Scientist: The target is a fibronectin type III-like domain-containing protein from commelinids: MTDMRMRADPATGYPGRTYRFYNGKPVYQFGYGLSYSSHSYEFAAGTATSIYLNNSLSPQAQPTDPNTLSYDIASLGFNTCGELKISATVGVKNHGPMAGRHPVLLFSRWPSTEHGRPAKQLVGFQSVHLEAGESSKVEFSLSACEHLSRVMDDGRRVLDKGSHFLIVGDEEHEISIIA

The starting design is a 76-residue minibinder: MRGRRSRRRRIMREHLIIILSVIKQAKKMYKLVKEEYDEFKEEGNEEEVEELREYLEMLREQLVQNFREIRRLLKQ

How does it sit?

Colleague: Two helices lie against the target. On the first, binder I18 packs on target F78, Q25 hydrogen-bonds to target E146 and H147, and M29 covers the target strand from L122 to F125. The second runs from target L105 and F107 to R157. All structures and binding changes here are computed, with no measurement to confirm them.

Scientist: Binder I11 packs on target A74, and Q65 on target V151. What does I11->F + Q65->N do?

Colleague: It brings a large predicted loss, with no reliable pose. The ring may crowd A74, or the shorter amide may miss V151.

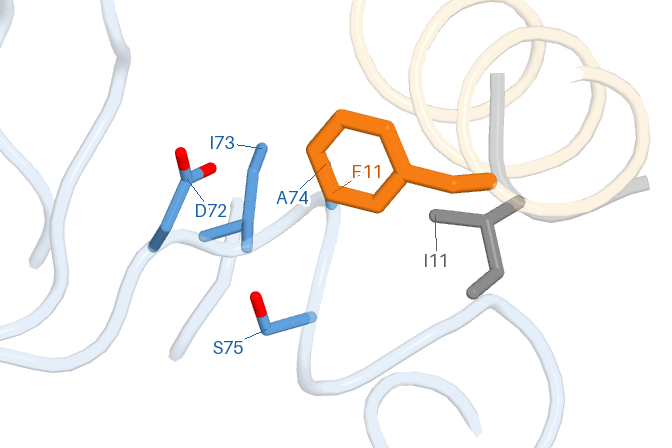
I11->F near target I73, A74 and S75, overlaid on the parent's pose, with the old side chain gray, the new orange and target residues blue. Here and below, any dashes link polar atoms that lie close in one sampled model; only those that persist from model to model count as bonds in the text.

Scientist: And E39->R + Q65->V? Binder E39 forms a salt bridge with target R101, while Q65 touches V151.

Colleague: That is expected to be a weaker binder, and its placement is uncertain. Two arginines could repel, though valine may share the blame.

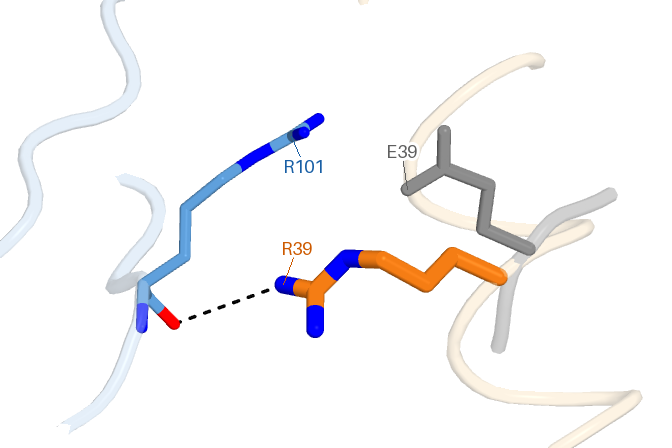
E39->R beside target R101.

Scientist: L32->H + L59->F changes leucines that rest on target F125 and L122, respectively.

Colleague: It is a poorer predicted binder, without a dependable pose. Either ring might fit badly against these hydrophobic residues.

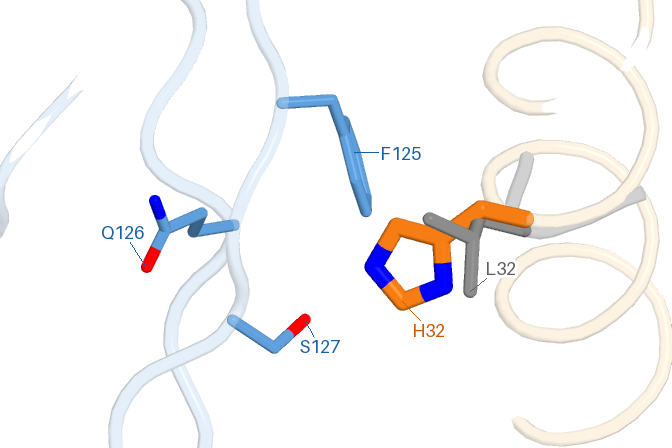
L32->H with target F125, Q126 and S127.

Scientist: What about E48->D + M58->Y? Binder E48 has no steady contact, and M58 packs on target F107.

Colleague: The predicted loss is large, and the binder finds no clear position. Tyrosine may be too rigid to replace methionine, but its effect isn't isolated.

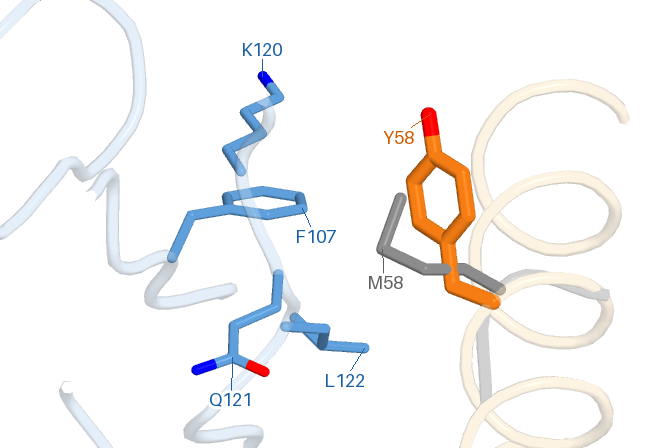
M58->Y near target F107, K120 and Q121, overlaid on the parent's pose.

Scientist: Y55->N replaces a ring lying on target L105 and F107.

Colleague: Predicted binding is about unchanged, so the parent stays. N55 touches only F107, the pose shifts, and binder V22 leaves target R157. The ring appears dispensable.

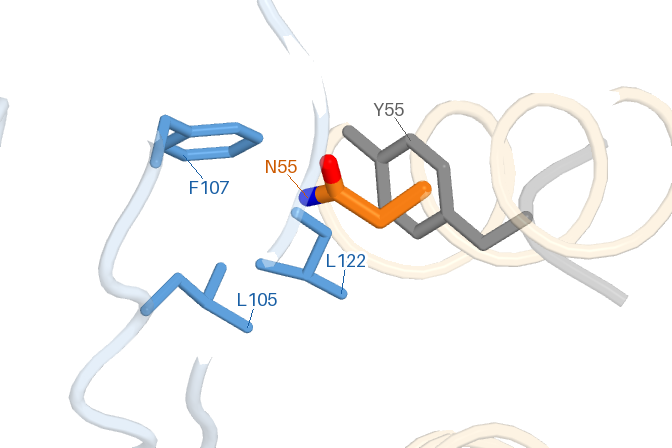
Y55->N with target L105, F107 and L122.

Scientist: Binder E36 pairs with target R101, packs on F125 and hydrogen-bonds to S127. How does E36->A fare?

Colleague: It is expected to be a much weaker binder, with no trustworthy pose. A methyl group probably lacks the reach and polarity this spot needs.

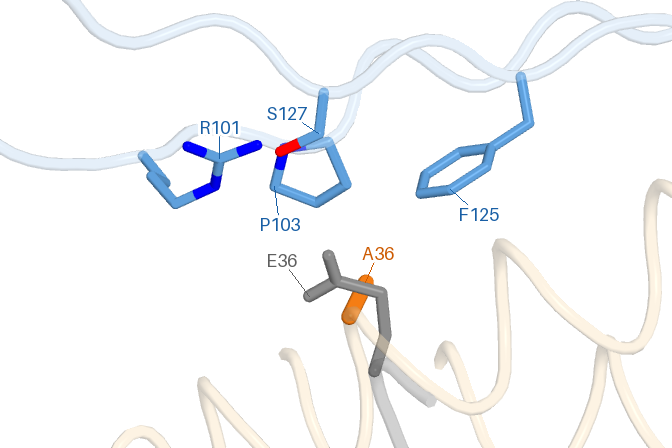
E36->A with target R101, P103, F125 and S127.

Scientist: Take Q25->L + Q62->E. Q25 hydrogen-bonds to target E146 and H147, and Q62 packs on target Q121.

Colleague: A large predicted loss follows, and the docking is unresolved. Leucine cannot make those hydrogen bonds, though the added charge could also hurt.

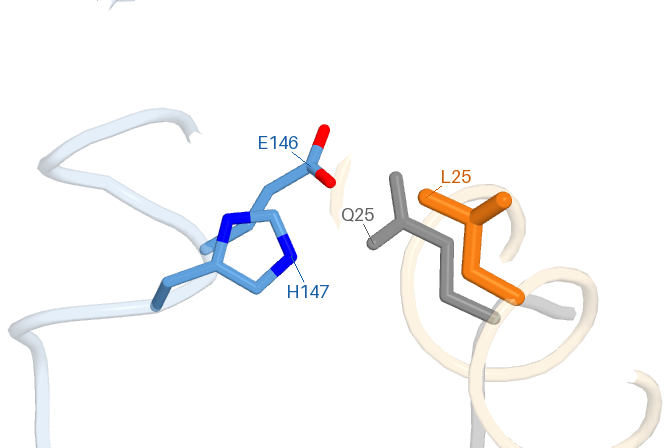
Q25->L beside target E146 and H147, overlaid on the parent's pose.

Scientist: I11->K + E36->Q alters the contact with target A74 and those with R101, F125 and S127. What happens?

Colleague: It gives a predicted gain and becomes the parent. K11 only grazes A74. Q36 loses the salt bridge but keeps F125 and S127 and adds target P103. Given the alanine result, length and hydrogen bonding may matter more than charge, although neither edit can take sole credit.

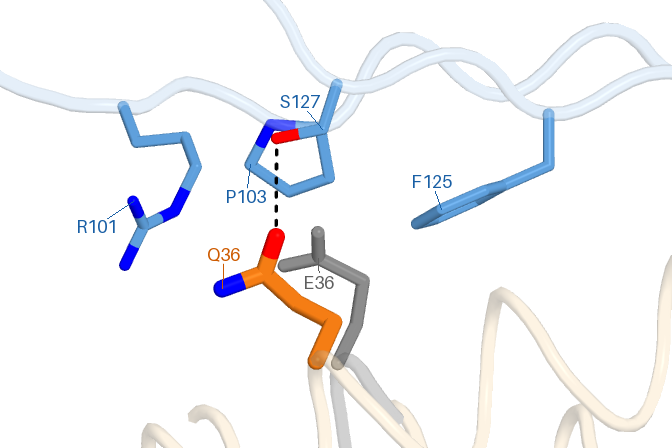
E36->Q with target R101, P103, F125 and S127.

Scientist: How about L32->I + E46->M? L32 sits on target F125, and E46 makes no lasting contact.

Colleague: This is a far poorer predicted binder, with no convincing pose. Isoleucine branches nearer the backbone, which might disturb packing, but the methionine could contribute.

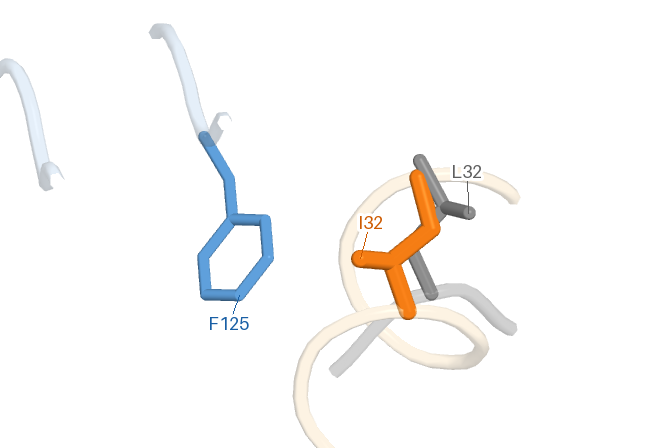
L32->I beside target F125.

Scientist: M29->E changes the side chain spanning target L122, V123, G124 and F125.

Colleague: Expect a much weaker binder, whose position cannot be pinned down. Burying a charge against that largely nonpolar strand is probably costly.

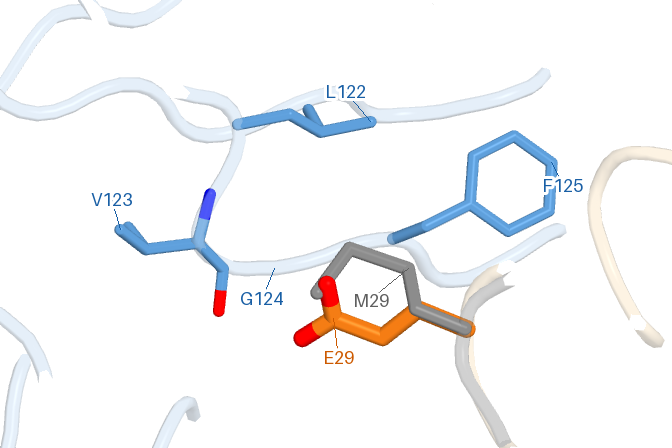
M29->E along target L122 to F125, overlaid on the parent's pose.

Scientist: Binder I19 has no steady contact with the target. What comes of I19->T?

Colleague: A large predicted gain, so this is the new parent. T19 just brushes target R157, and binder Q62 picks up packing on target Q121. A small polar group may suit the arginine's surroundings, but these contacts hardly explain so big a change.

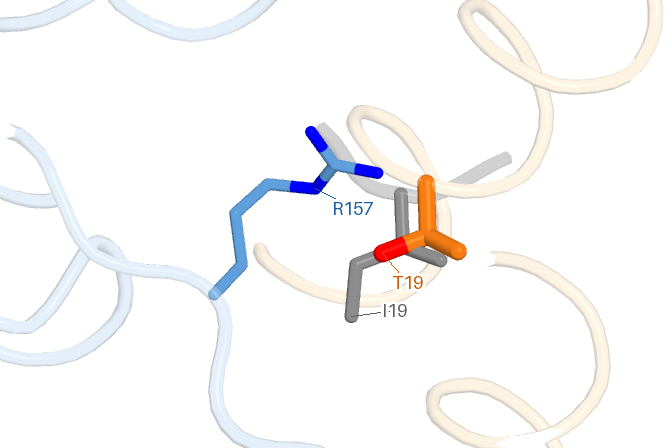
I19->T near target R157.

Scientist: In L32->T + R72->N, the leucine packs on target F125 and the arginine on target G155 and R156.

Colleague: The pair is a predicted loss. T32 keeps F125, and N72 touches target D154 and G155. Binder H15 gains target R157, while Q36 leaves P103. Threonine may offer too little nonpolar surface, though either edit could be responsible.

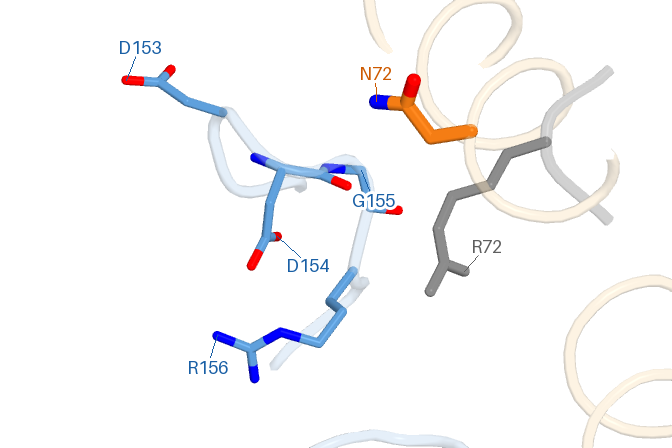
R72->N with target D153, D154, G155 and R156.

Scientist: Binder I17 packs on target F78. Does I17->L change anything?

Colleague: It is expected to be a weaker binder. L17 still meets F78, but the pose shifts. Binder K11 and E14 gain contacts, while Q25 loses both hydrogen bonds and Q65 leaves target V151. Isoleucine's shape may help position the helix.

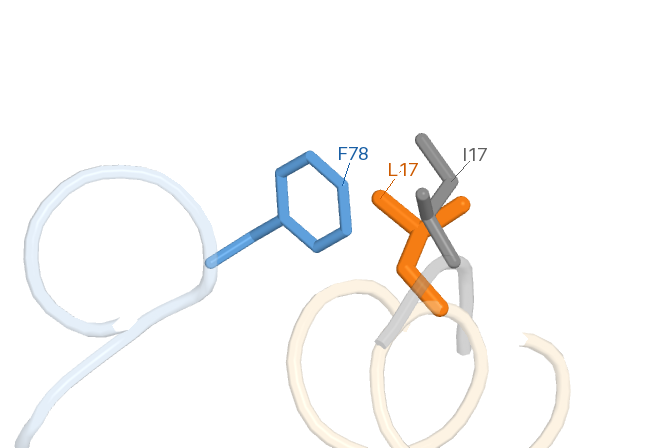
I17->L against target F78.

Scientist: And I17->F + L32->Y, at the contacts with target F78 and F125?

Colleague: That makes a much poorer predicted binder. Both contacts survive, and Y32 adds target P103, but the pose moves. Binder V33 loses F125, and Q36 and F40 lose P103. The larger rings may push their neighbours off the surface.

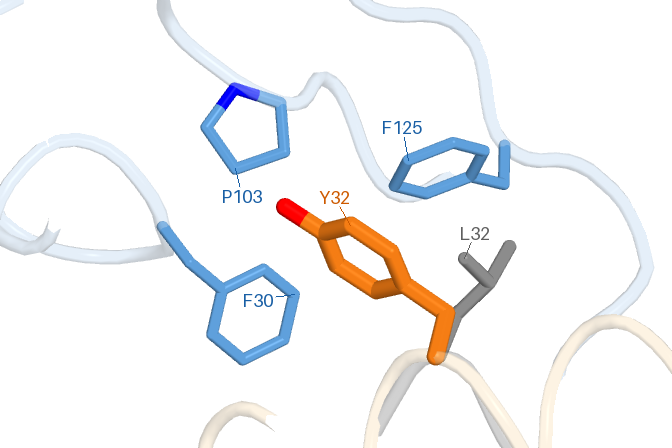
L32->Y with target F30, P103 and F125, the old binder overlaid on the new pose.

Scientist: Consider E14->D + S21->I. E14 packs on target F78, and S21 hydrogen-bonds to target E146.

Colleague: The result is a predicted loss. D14 adds target G77 and a bond to the F78 backbone, while I21 merely packs on E146. Binder M58, Q62 and E69 each lose a contact. Removing the hydroxyl beside a carboxylate is one plausible cause.

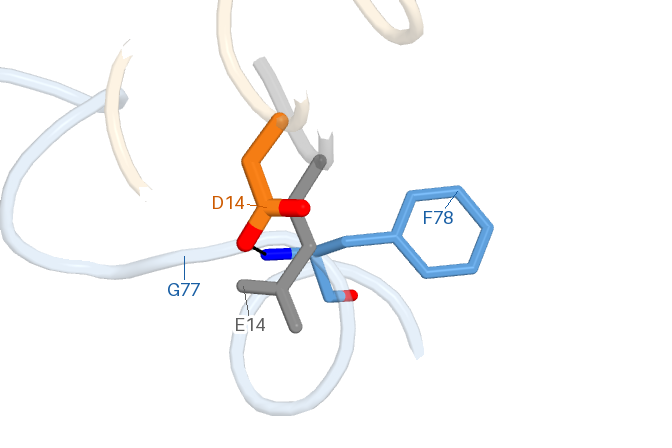
E14->D with target G77 and F78.

Scientist: What of H15->L + R72->I? H15 rests on target A74, and R72 on target G155 and R156.

Colleague: This is expected to be a stronger binder, and both edits carry forward. L15 packs on target I73 and R157, and I72 keeps G155. Binder T19 now hydrogen-bonds to R157 and E51 reaches target Y36, although I18, V22 and M58 each shed a contact. Leucine may suit I73, and removing positive charge near R156 may help, but the effects can't be separated.

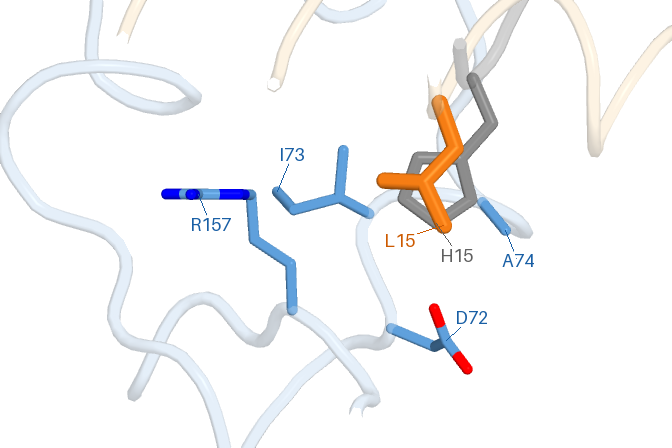
H15->L with target D72, I73, A74 and R157.

Scientist: For Q25->N + E48->M, Q25 bonds to target E146 and H147, and E48 by now packs on target L34 and Y36.

Colleague: The predicted loss is large. N25 scarcely reaches H147, and M48 only skims target P103. Binder I18 and Q36 gain contacts, but L15 and T19 lose R157 and I17 loses F78. Asparagine may be too short for glutamine's bonds, though the other edit could matter too.

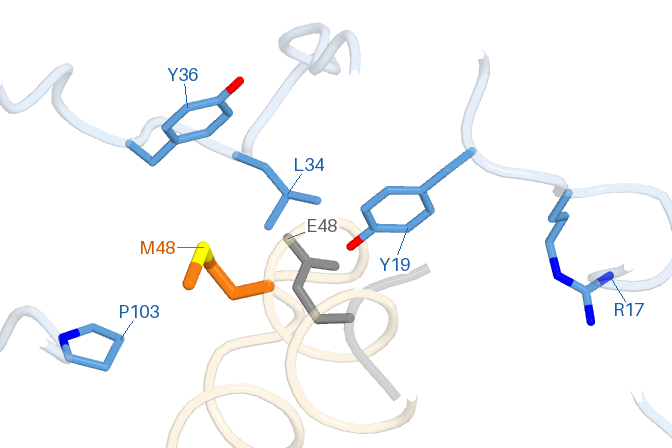
E48->M with target L34, Y36 and P103.

Scientist: And Q62->T + E69->Q? Q62 touches target Q121 and bonds to the L122 backbone. E69 packs on target V151 and forms a salt bridge with R157.

Colleague: Predicted binding holds about level, and the parent is kept. T62 makes only marginal contact with Q121. Q69 keeps V151 and hydrogen-bonds to R157 and the G155 backbone, while binder E48, E51 and M58 each lose a contact. The new bonds may offset the losses.

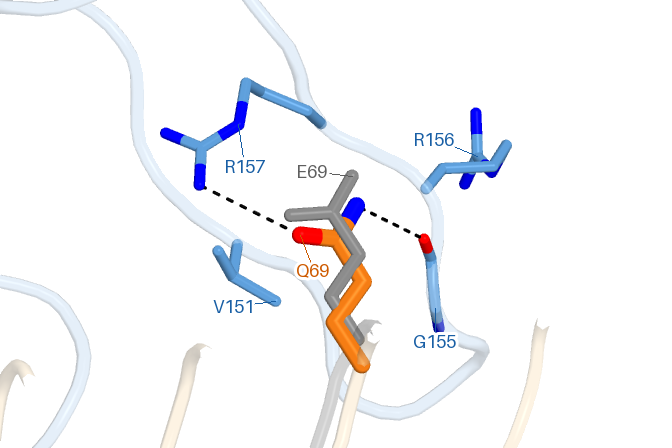
E69->Q with target V151, G155, R156 and R157.

Scientist: Which design is best overall?

Colleague: The one with I11->K + H15->L + I19->T + E36->Q + R72->I. It is a far better predicted binder than the start, with a confidently modelled interface: MRGRRSRRRRKMRELLIITLSVIKQAKKMYKLVKEQYDEFKEEGNEEEVEELREYLEMLREQLVQNFREIRILLKQ

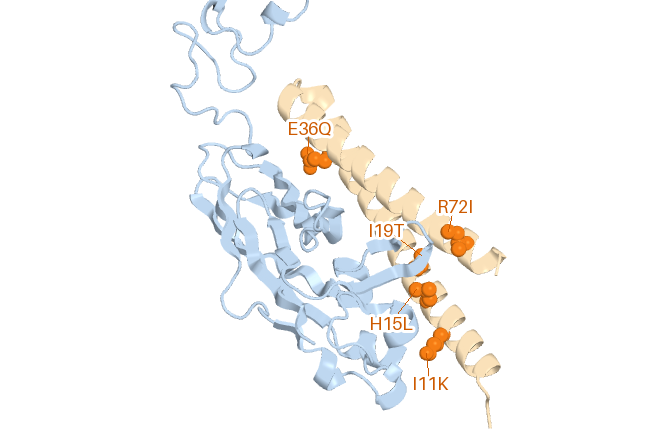
The final complex, with the target pale blue, the binder pale orange and side chains that differ from the start as orange spheres.

Scientist: So what does this target want from a binder?

Colleague: The predictions favor nonpolar side chains on its hydrophobic patches: binder I17 and I18 on target F78, M29 along L122 to G124, and L32 and V33 on F125. They favor polar partners elsewhere, with binder S21 and Q25 at target E146 and H147, and T19, N66 and E69 around target R157. Binder position 36 seems to need a long polar side chain, charged or not. L15 and I72 are favored as a pair, while 55, and 62 with 69, tolerate the changes tried.

Single edits argue against glutamate at 29, alanine at 36 and leucine at 17. Replacing Q25 or L32 always comes with a predicted loss, though only ever alongside another edit, so that warning is less certain.